The starting design was an 87-residue minibinder that lay against its target, the metazoan signal recognition particle 9 kDa protein, with a strand and a helix side by side.

Target sequence: MPYYQTWEEFARAAEKLYLTDPMKVRVVLKYRHCDGNLCVKVTDNAACLQYKTDQAQDVKKIEKLHGKLMRLMVSKETHSGSMEMD

Starting design: DDLELDDDDGVVIYTPLEKEGNVKHLTFRIVRSPAYRAARKKSALGRAVARLERRAKRRARRVARRLRRRAAKKGRKVKFEMIEINQ

Predicted complex (target, then binder):
Amino acid sequence: MPYYQTWEEFARAAEKLYLTDPMKVRVVLKYRHCDGNLCVKVTDNAACLQYKTDQAQDVKKIEKLHGKLMRLMVSKETHSGSMEMD
Amino acid sequence: DDLELDDDDGVVIYTPLEKEGNVKHLTFRIVRSPAYRAARKKSALGRAVARLERRAKRRARRVARRLRRRAAKKGRKVKFEMIEINQ
């Protein structure tokens, strides 16, 4: 599968995919020292979103995205509880 | 398989929230190849990845505590599992 060319497009797509069904989405990070590349994949087994980088500063972006997805997961648990108000 | 590190030195960070009956399972998994363990601090990127790994572990534990607390208020159960595999 092709890689996203920009971080911004990748992150937007990843958040959208995650919000559809957080229970089916996983984040995979693979680092290869011989090539000096880090690949981030976000997938639900149907869609497969990928971004590749050789820049250390992109690691902070990845960390922020992962943290945001984790916060969204916590929020979804809270909102699923709000359905009990019915 | 996303968990396989064939030629990758790799760090796999894996945060699924799976359902088994009335219980949701949150799994945070790190898999490290011998090559990763030997090489991770030899470049700026590798050092940044190692730092991300440590911070992600701390965050996962914090998030798990929050999820359990919120789920318990609604009568639901969340199990958290931290899995570290050094190949």

The binder's first strand paired backbone to backbone with the target strand carrying Leu29 and Tyr31. Its second helix ran along the target's helical face, from Val59 past Met70 to Val74, while its acidic N-terminal loop reached the target's Arg26 and Lys41. All the structures and binding changes described here were predicted by computation, not observed in an experiment.

## Round 1: A35K

With A35K, predicted binding stayed put. Ala35, in the binder's first helix, had only grazed the target's His33, and the longer lysine rested against it. The binder's Thr15 also picked up a backbone hydrogen bond to the target's Val27. Neither addition made a clear difference, and the starting design remained the running best.

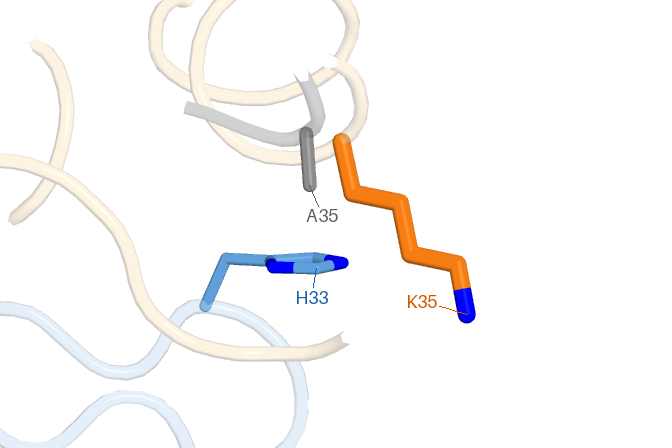
A35K beside the target's His33, with the old side chain in gray, the new one in orange and target residues in blue. Throughout, dashed lines are the polar contacts of just the one model drawn; the text follows the consensus of the predictions, so the two can differ.

## Round 2: A44N+K74E

For the modelled complex, A44N+K74E was an affinity-neutral change. Both positions lay in the binder's second helix. Asn44 brushed the target's Ala56 as lightly as alanine had, and position 74 traded a glancing contact with the target's Gly81 for one with Thr78. Such marginal contacts probably explain why even a charge reversal mattered little. Neither edit was kept.

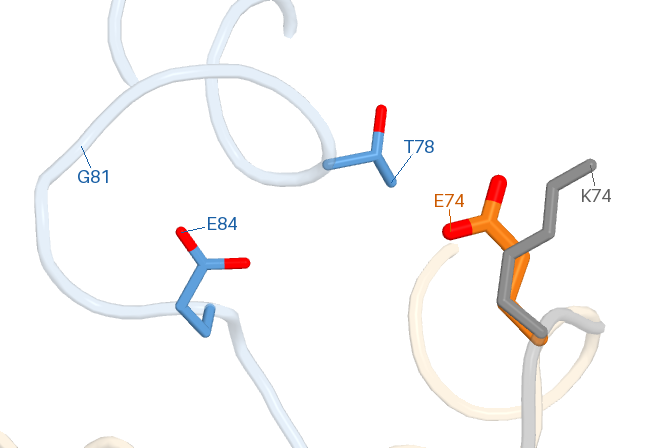
K74E with the target's Thr78, Gly81 and Glu84.

## Round 3: L52D

The computed verdict on L52D was an equivalent binder. Leu52, in the second helix, had nestled against the target's Leu29, Val59, Ile62 and Glu63. Aspartate held on to Val59 alone and put a negative charge near Glu63. That would ordinarily be costly, and the contacts did not explain why it was tolerated. The running best kept its leucine.

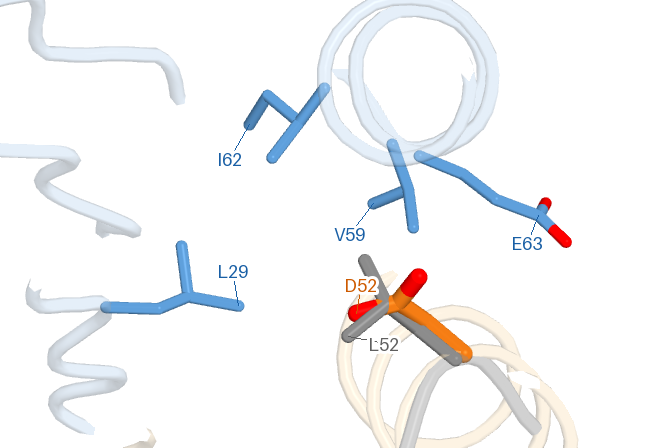
L52D among the target's Leu29, Val59, Ile62 and Glu63.

## Round 4: P16K

Once P16K was introduced, binding was expected to increase relative to the running best. Pro16, in the binder's first strand, had scarcely reached the target's Val25, whereas lysine lay against Arg26. Elsewhere, the binder's Asp6 and Asp9 formed salt bridges to the target's Arg32 and its Val11 met Tyr31, although its Ser43 lost a hydrogen bond to that tyrosine.

Lysine and arginine are both positive, so charge attraction between them was no explanation. More plausibly, removing proline, which has a constrained backbone and no amide hydrogen, let the strand settle better. P16K was carried forward.

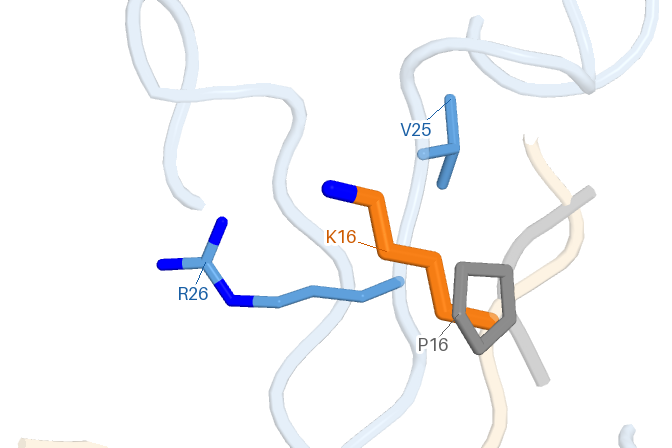
P16K next to the target's Val25 and Arg26.

## Round 5: K24F+A48G

Following K24F+A48G, the binder was predicted to hold the target as tightly as the running best did. In the second strand, Phe24 preserved lysine's contacts with the target's Met23 and Glu77 but could not make its salt bridge to Glu77. In the second helix, Gly48 largely gave up alanine's contact with the target's Val59. Neither lost interaction appeared essential, and the pair was set aside.

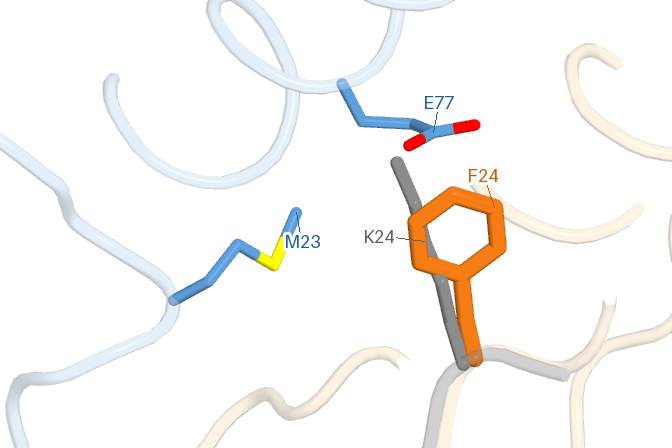
K24F with the target's Met23 and Glu77.

## Round 6: L52V+V63M

With L52V+V63M engineered into the second helix, the target was predicted to find the binder a looser partner. The shorter Val52 lost the target's Leu29 and Val59, retaining only Glu63. Met63 added the target's Met73 to the Met70 and Val74 that valine had already touched.

It would be easy to blame the shrunken side chain at 52, but aspartate had been tolerated there. Methionine may have fitted poorly despite its longer reach, though neither edit was tested alone. Both were dropped.

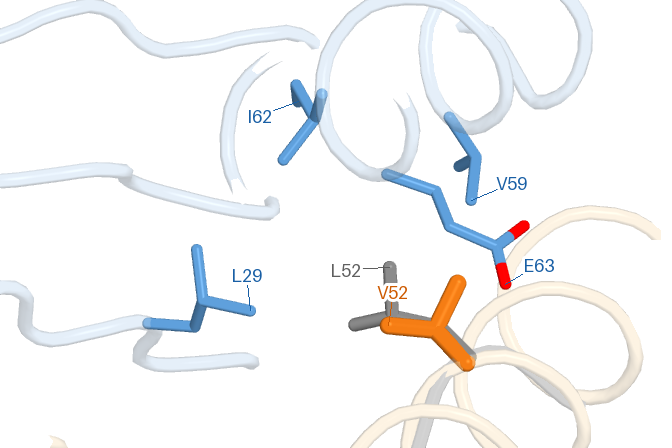
L52V with the target's Leu29, Val59, Ile62 and Glu63.

## Round 7: A35V

A35V left predicted binding where it was. In the running best, Ala35 already touched the target's His33, and valine did the same, while the binder's Asp8 gained a backbone hydrogen bond to that histidine. As with lysine earlier, a larger side chain at this first-helix position seemed to offer little. Alanine stayed.

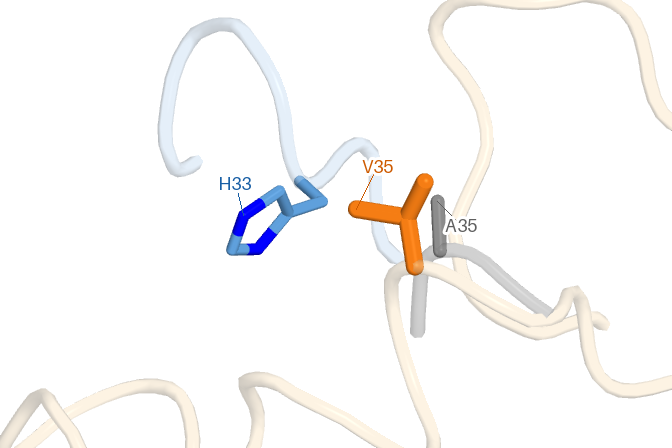
A35V beside the target's His33.

## Round 8: A48E

A48E was computed to be neutral for affinity. Glutamate leaned on the target's Val59 just as alanine had. Its flexible side chain could plausibly touch the valine with its carbon portion while leaving the charge in water, which would explain why this second-helix position accepted it. The running best was unchanged.

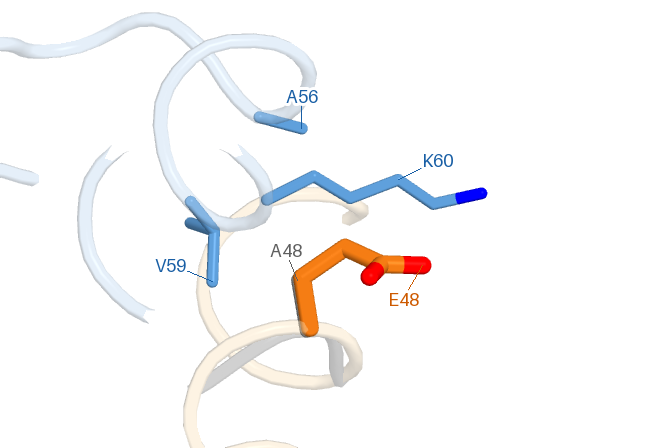
A48E near the target's Ala56, Val59 and Lys60.

## Round 9: K74G

The K74G variant came out as an equivalent binder in the predictions. Lys74, at the end of the second helix, had hydrogen bonded to the backbone of the target's Glu77, and glycine made no lasting contact. The binder's Leu67 and Arg70 moved against Glu77 while losing interactions with the target's Val74. This end of the helix seemed able to rearrange at little cost. The edit was not kept.

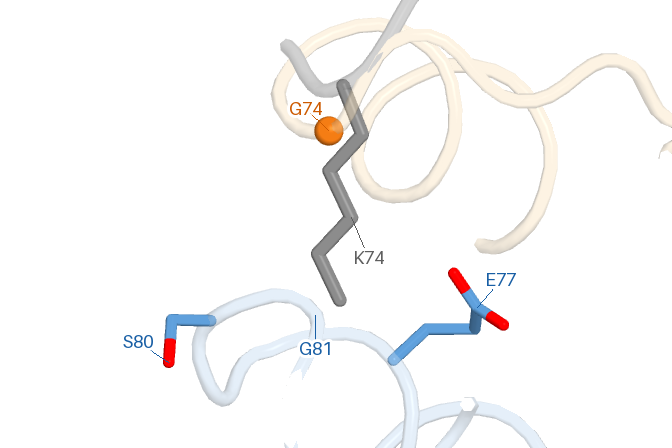
K74G with the target's Glu77, Ser80 and Gly81.

## Round 10: R66K

With R66K in place, binding was expected to stay level with the running best. Both arginine and lysine lay against the target's Val74 from the second helix. Each has a hydrocarbon stem and a positive tip, so the swap probably preserved what this contact used. Arg66 remained.

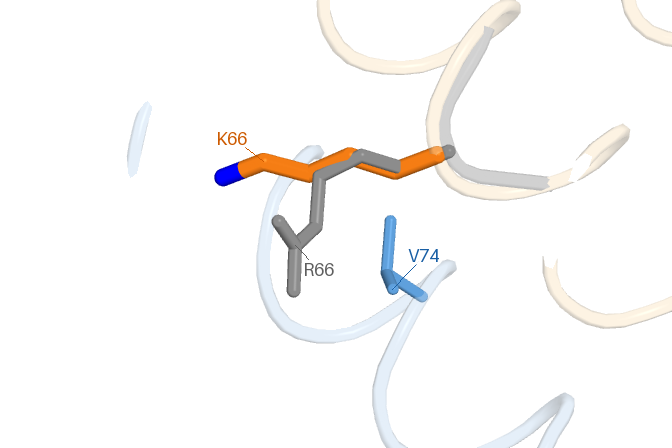
R66K against the target's Val74.

## Round 11: L3P+L45I

Following L3P+L45I, the binder was predicted to grip the target more tightly. In the N-terminal loop, Leu3 had made no stable contact, but the backbone of Pro3 hydrogen bonded to the target's Lys30. The binder's Glu4 took over from Asp2 against the target's Val28 and Lys41, and its Asp9 bonded to the backbone of the target's His33.

At the start of the second helix, Ile45 kept leucine's contacts with the target's Tyr31, Gly36 and Asp54, let go of Asn37, and reached Gln55, Ala56 and Val59. Proline may have steadied the loop, and isoleucine's branching may have suited this patch, but their contributions could not be separated. Both joined P16K in the running best.

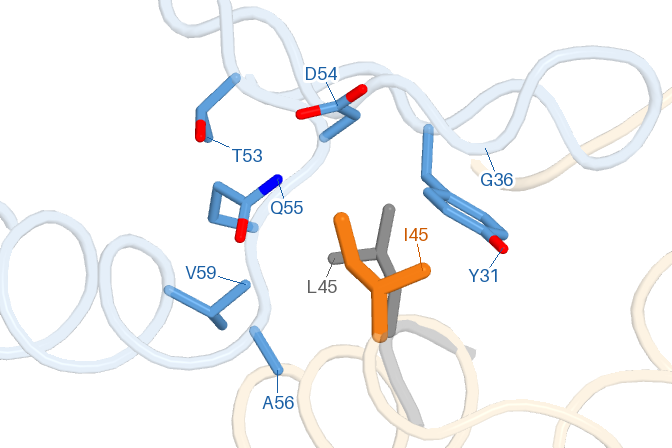
L45I among the target's Tyr31, Gly36, Thr53, Asp54, Gln55, Ala56 and Val59.

## Round 12: V11I+L52T

Given V11I+L52T, the target was expected to find the binder an unchanged partner. In the first strand, Ile11 reproduced valine's backbone pairing and side-chain contact with the target's Tyr31. Thr52 lost the target's Leu29 and Val59 but hydrogen bonded to Glu63. That bond may have offered some compensation, though the aspartate result had already suggested that leucine was dispensable. Neither edit was adopted.

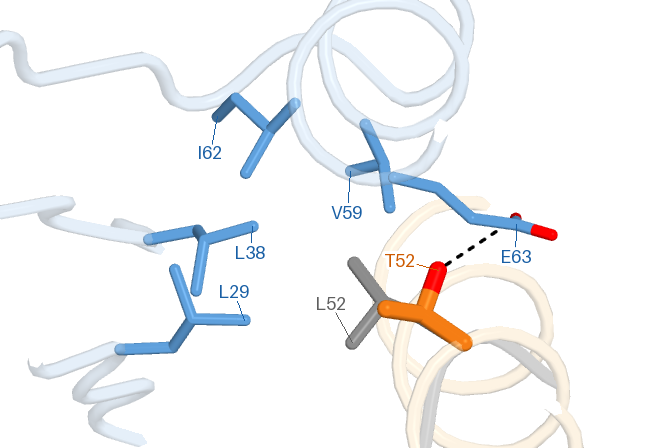
L52T with the target's Leu29, Leu38, Val59, Ile62 and Glu63.

## Round 13: E4K+D9A

With E4K+D9A, predicted binding went down. In the N-terminal loop, Glu4 had formed salt bridges with the target's Arg26 and Lys41 and rested on Val28, whereas Lys4 only skimmed Lys30. Asp9 had hydrogen bonded to the backbone of the target's His33 and Cys34, and Ala9 merely brushed Tyr31 and Arg32.

The binder's Asp2 stepped in to restore the salt bridges, without rescuing the outcome. Making the loop less acidic probably suited this basic surface poorly, and the lost hydrogen bonds may also have mattered. Neither edit could be singled out, and both were discarded.

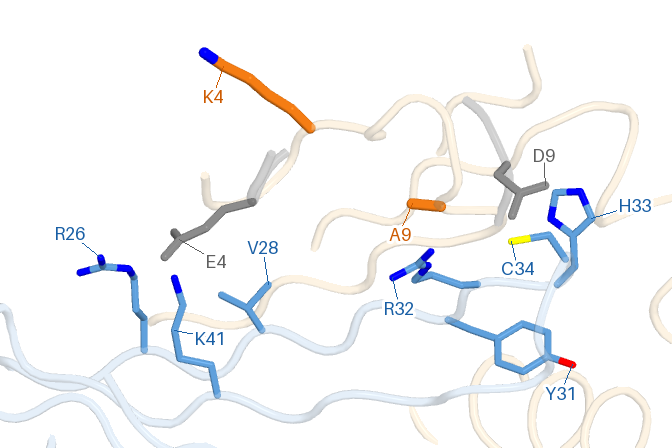
D9A and E4K with the target's Arg26, Val28, Tyr31, Arg32, His33, Cys34 and Lys41.

## Round 14: G10Y+A48W

In the modelled complex, G10Y+A48W was an affinity-reducing change. Gly10, just before the first strand, had hardly touched the target, and tyrosine lay against the target's Lys30 and Arg32. Trp48 kept the target's Val59 and exchanged Ala56 for Lys60. Meanwhile, the binder's Asp9 lost its hold on the target's His33, and its Ile45 lost Gln55. Either bulky ring may have displaced a useful neighbor, or the loop may have needed glycine's flexibility. The pair was not carried forward.

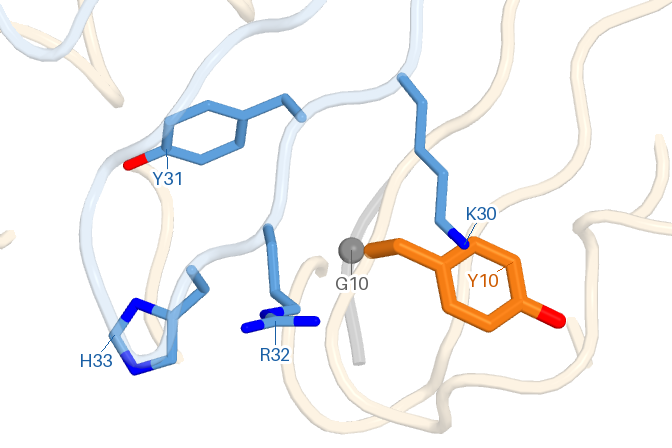
G10Y with the target's Lys30, Tyr31, Arg32 and His33.

## Round 15: D7Y

For D7Y, the predicted verdict was an equivalent binder. Asp7, in the N-terminal loop, had rested on the target's Lys30. Tyrosine found no steady contact, but the backbone of the binder's Asp6 gained a hydrogen bond to that lysine. Evidently the model did not require every acid in this loop. The running best retained Asp7.

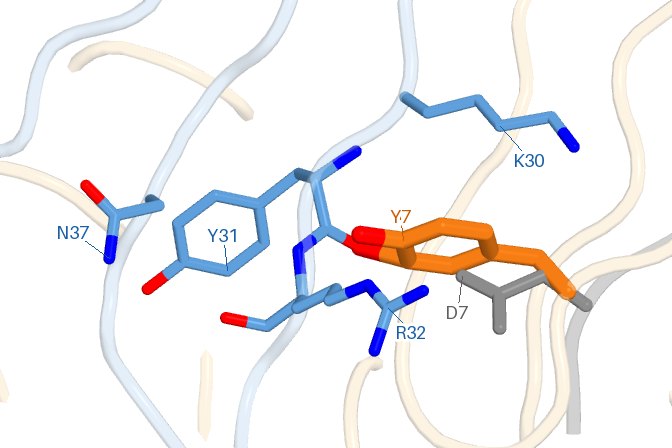
D7Y with the target's Lys30, Tyr31, Arg32 and Asn37.

## Round 16: T15A+G46F

Once T15A+G46F was applied, binding was expected to match the running best. In the first strand, Ala15 maintained the backbone pairing with the target's Val27 and the contact with Met70, but lacked threonine's hydroxyl for bonding to His66. In the second helix, Gly46 had only grazed the target's Tyr31, while phenylalanine lay against both Tyr31 and His33. The loss and gain may have cancelled, or both may have been small. Neither edit was kept.

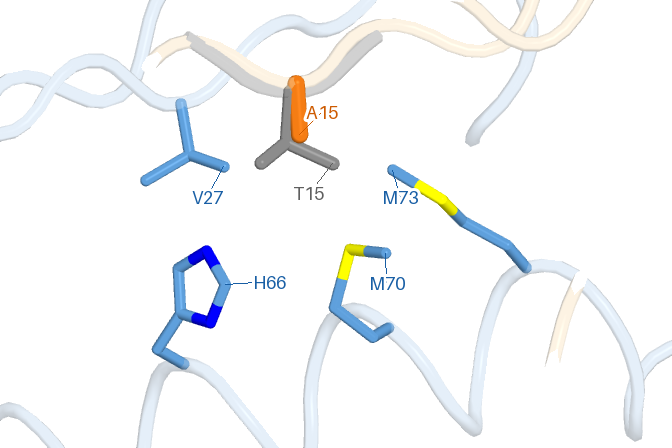
T15A with the target's Val27, His66, Met70 and Met73.

## The overall best design

The best design combined L3P, P16K and L45I. It was predicted to bind far better than the start, and its interface was modelled with confidence.

Final design: DDPELDDDDGVVIYTKLEKEGNVKHLTFRIVRSPAYRAARKKSAIGRAVARLERRAKRRARRVARRLRRRAAKKGRKVKFEMIEINQ

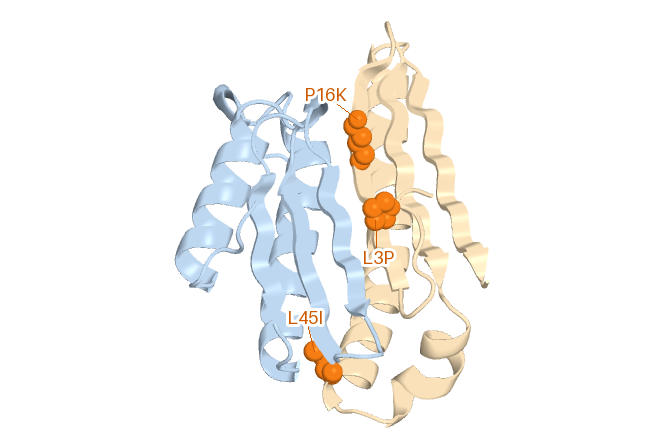
The whole final complex, with the target in pale blue, the binder in pale orange and the side chains that differ from the start as orange spheres.

## What this target wants

The predictions favored a binder strand paired with the target's Val27, Leu29 and Tyr31 through positions 15, 13 and 11. Because that pairing uses the backbone, it left some choice of side chain, and lysine did better than proline at neighboring position 16. Ahead of the strand, the favored loop carried Pro3, an acid at 4 facing the target's Arg26 and Lys41, and Asp9 bonding to the backbone of its His33 and Cys34.

Nonpolar side chains completed the modelled interface. The binder's Ile45 and Val49 sat against the target's Tyr31 and Val59, its Leu17 and Leu26 against Met73, and its Val63 and Leu67 against the patch formed by Met70 and Val74. Several of these were never varied, so their importance is inferred from contacts alone. Binder positions 35 and 74 were forgiving, as was 52 toward aspartate and threonine.

The predictions argued against replacing the acids at 4 and 9 with lysine and alanine, placing large aromatics at both 10 and 48, and combining Val52 with Met63. Each warning applies to the pair, since none of those edits was tried alone.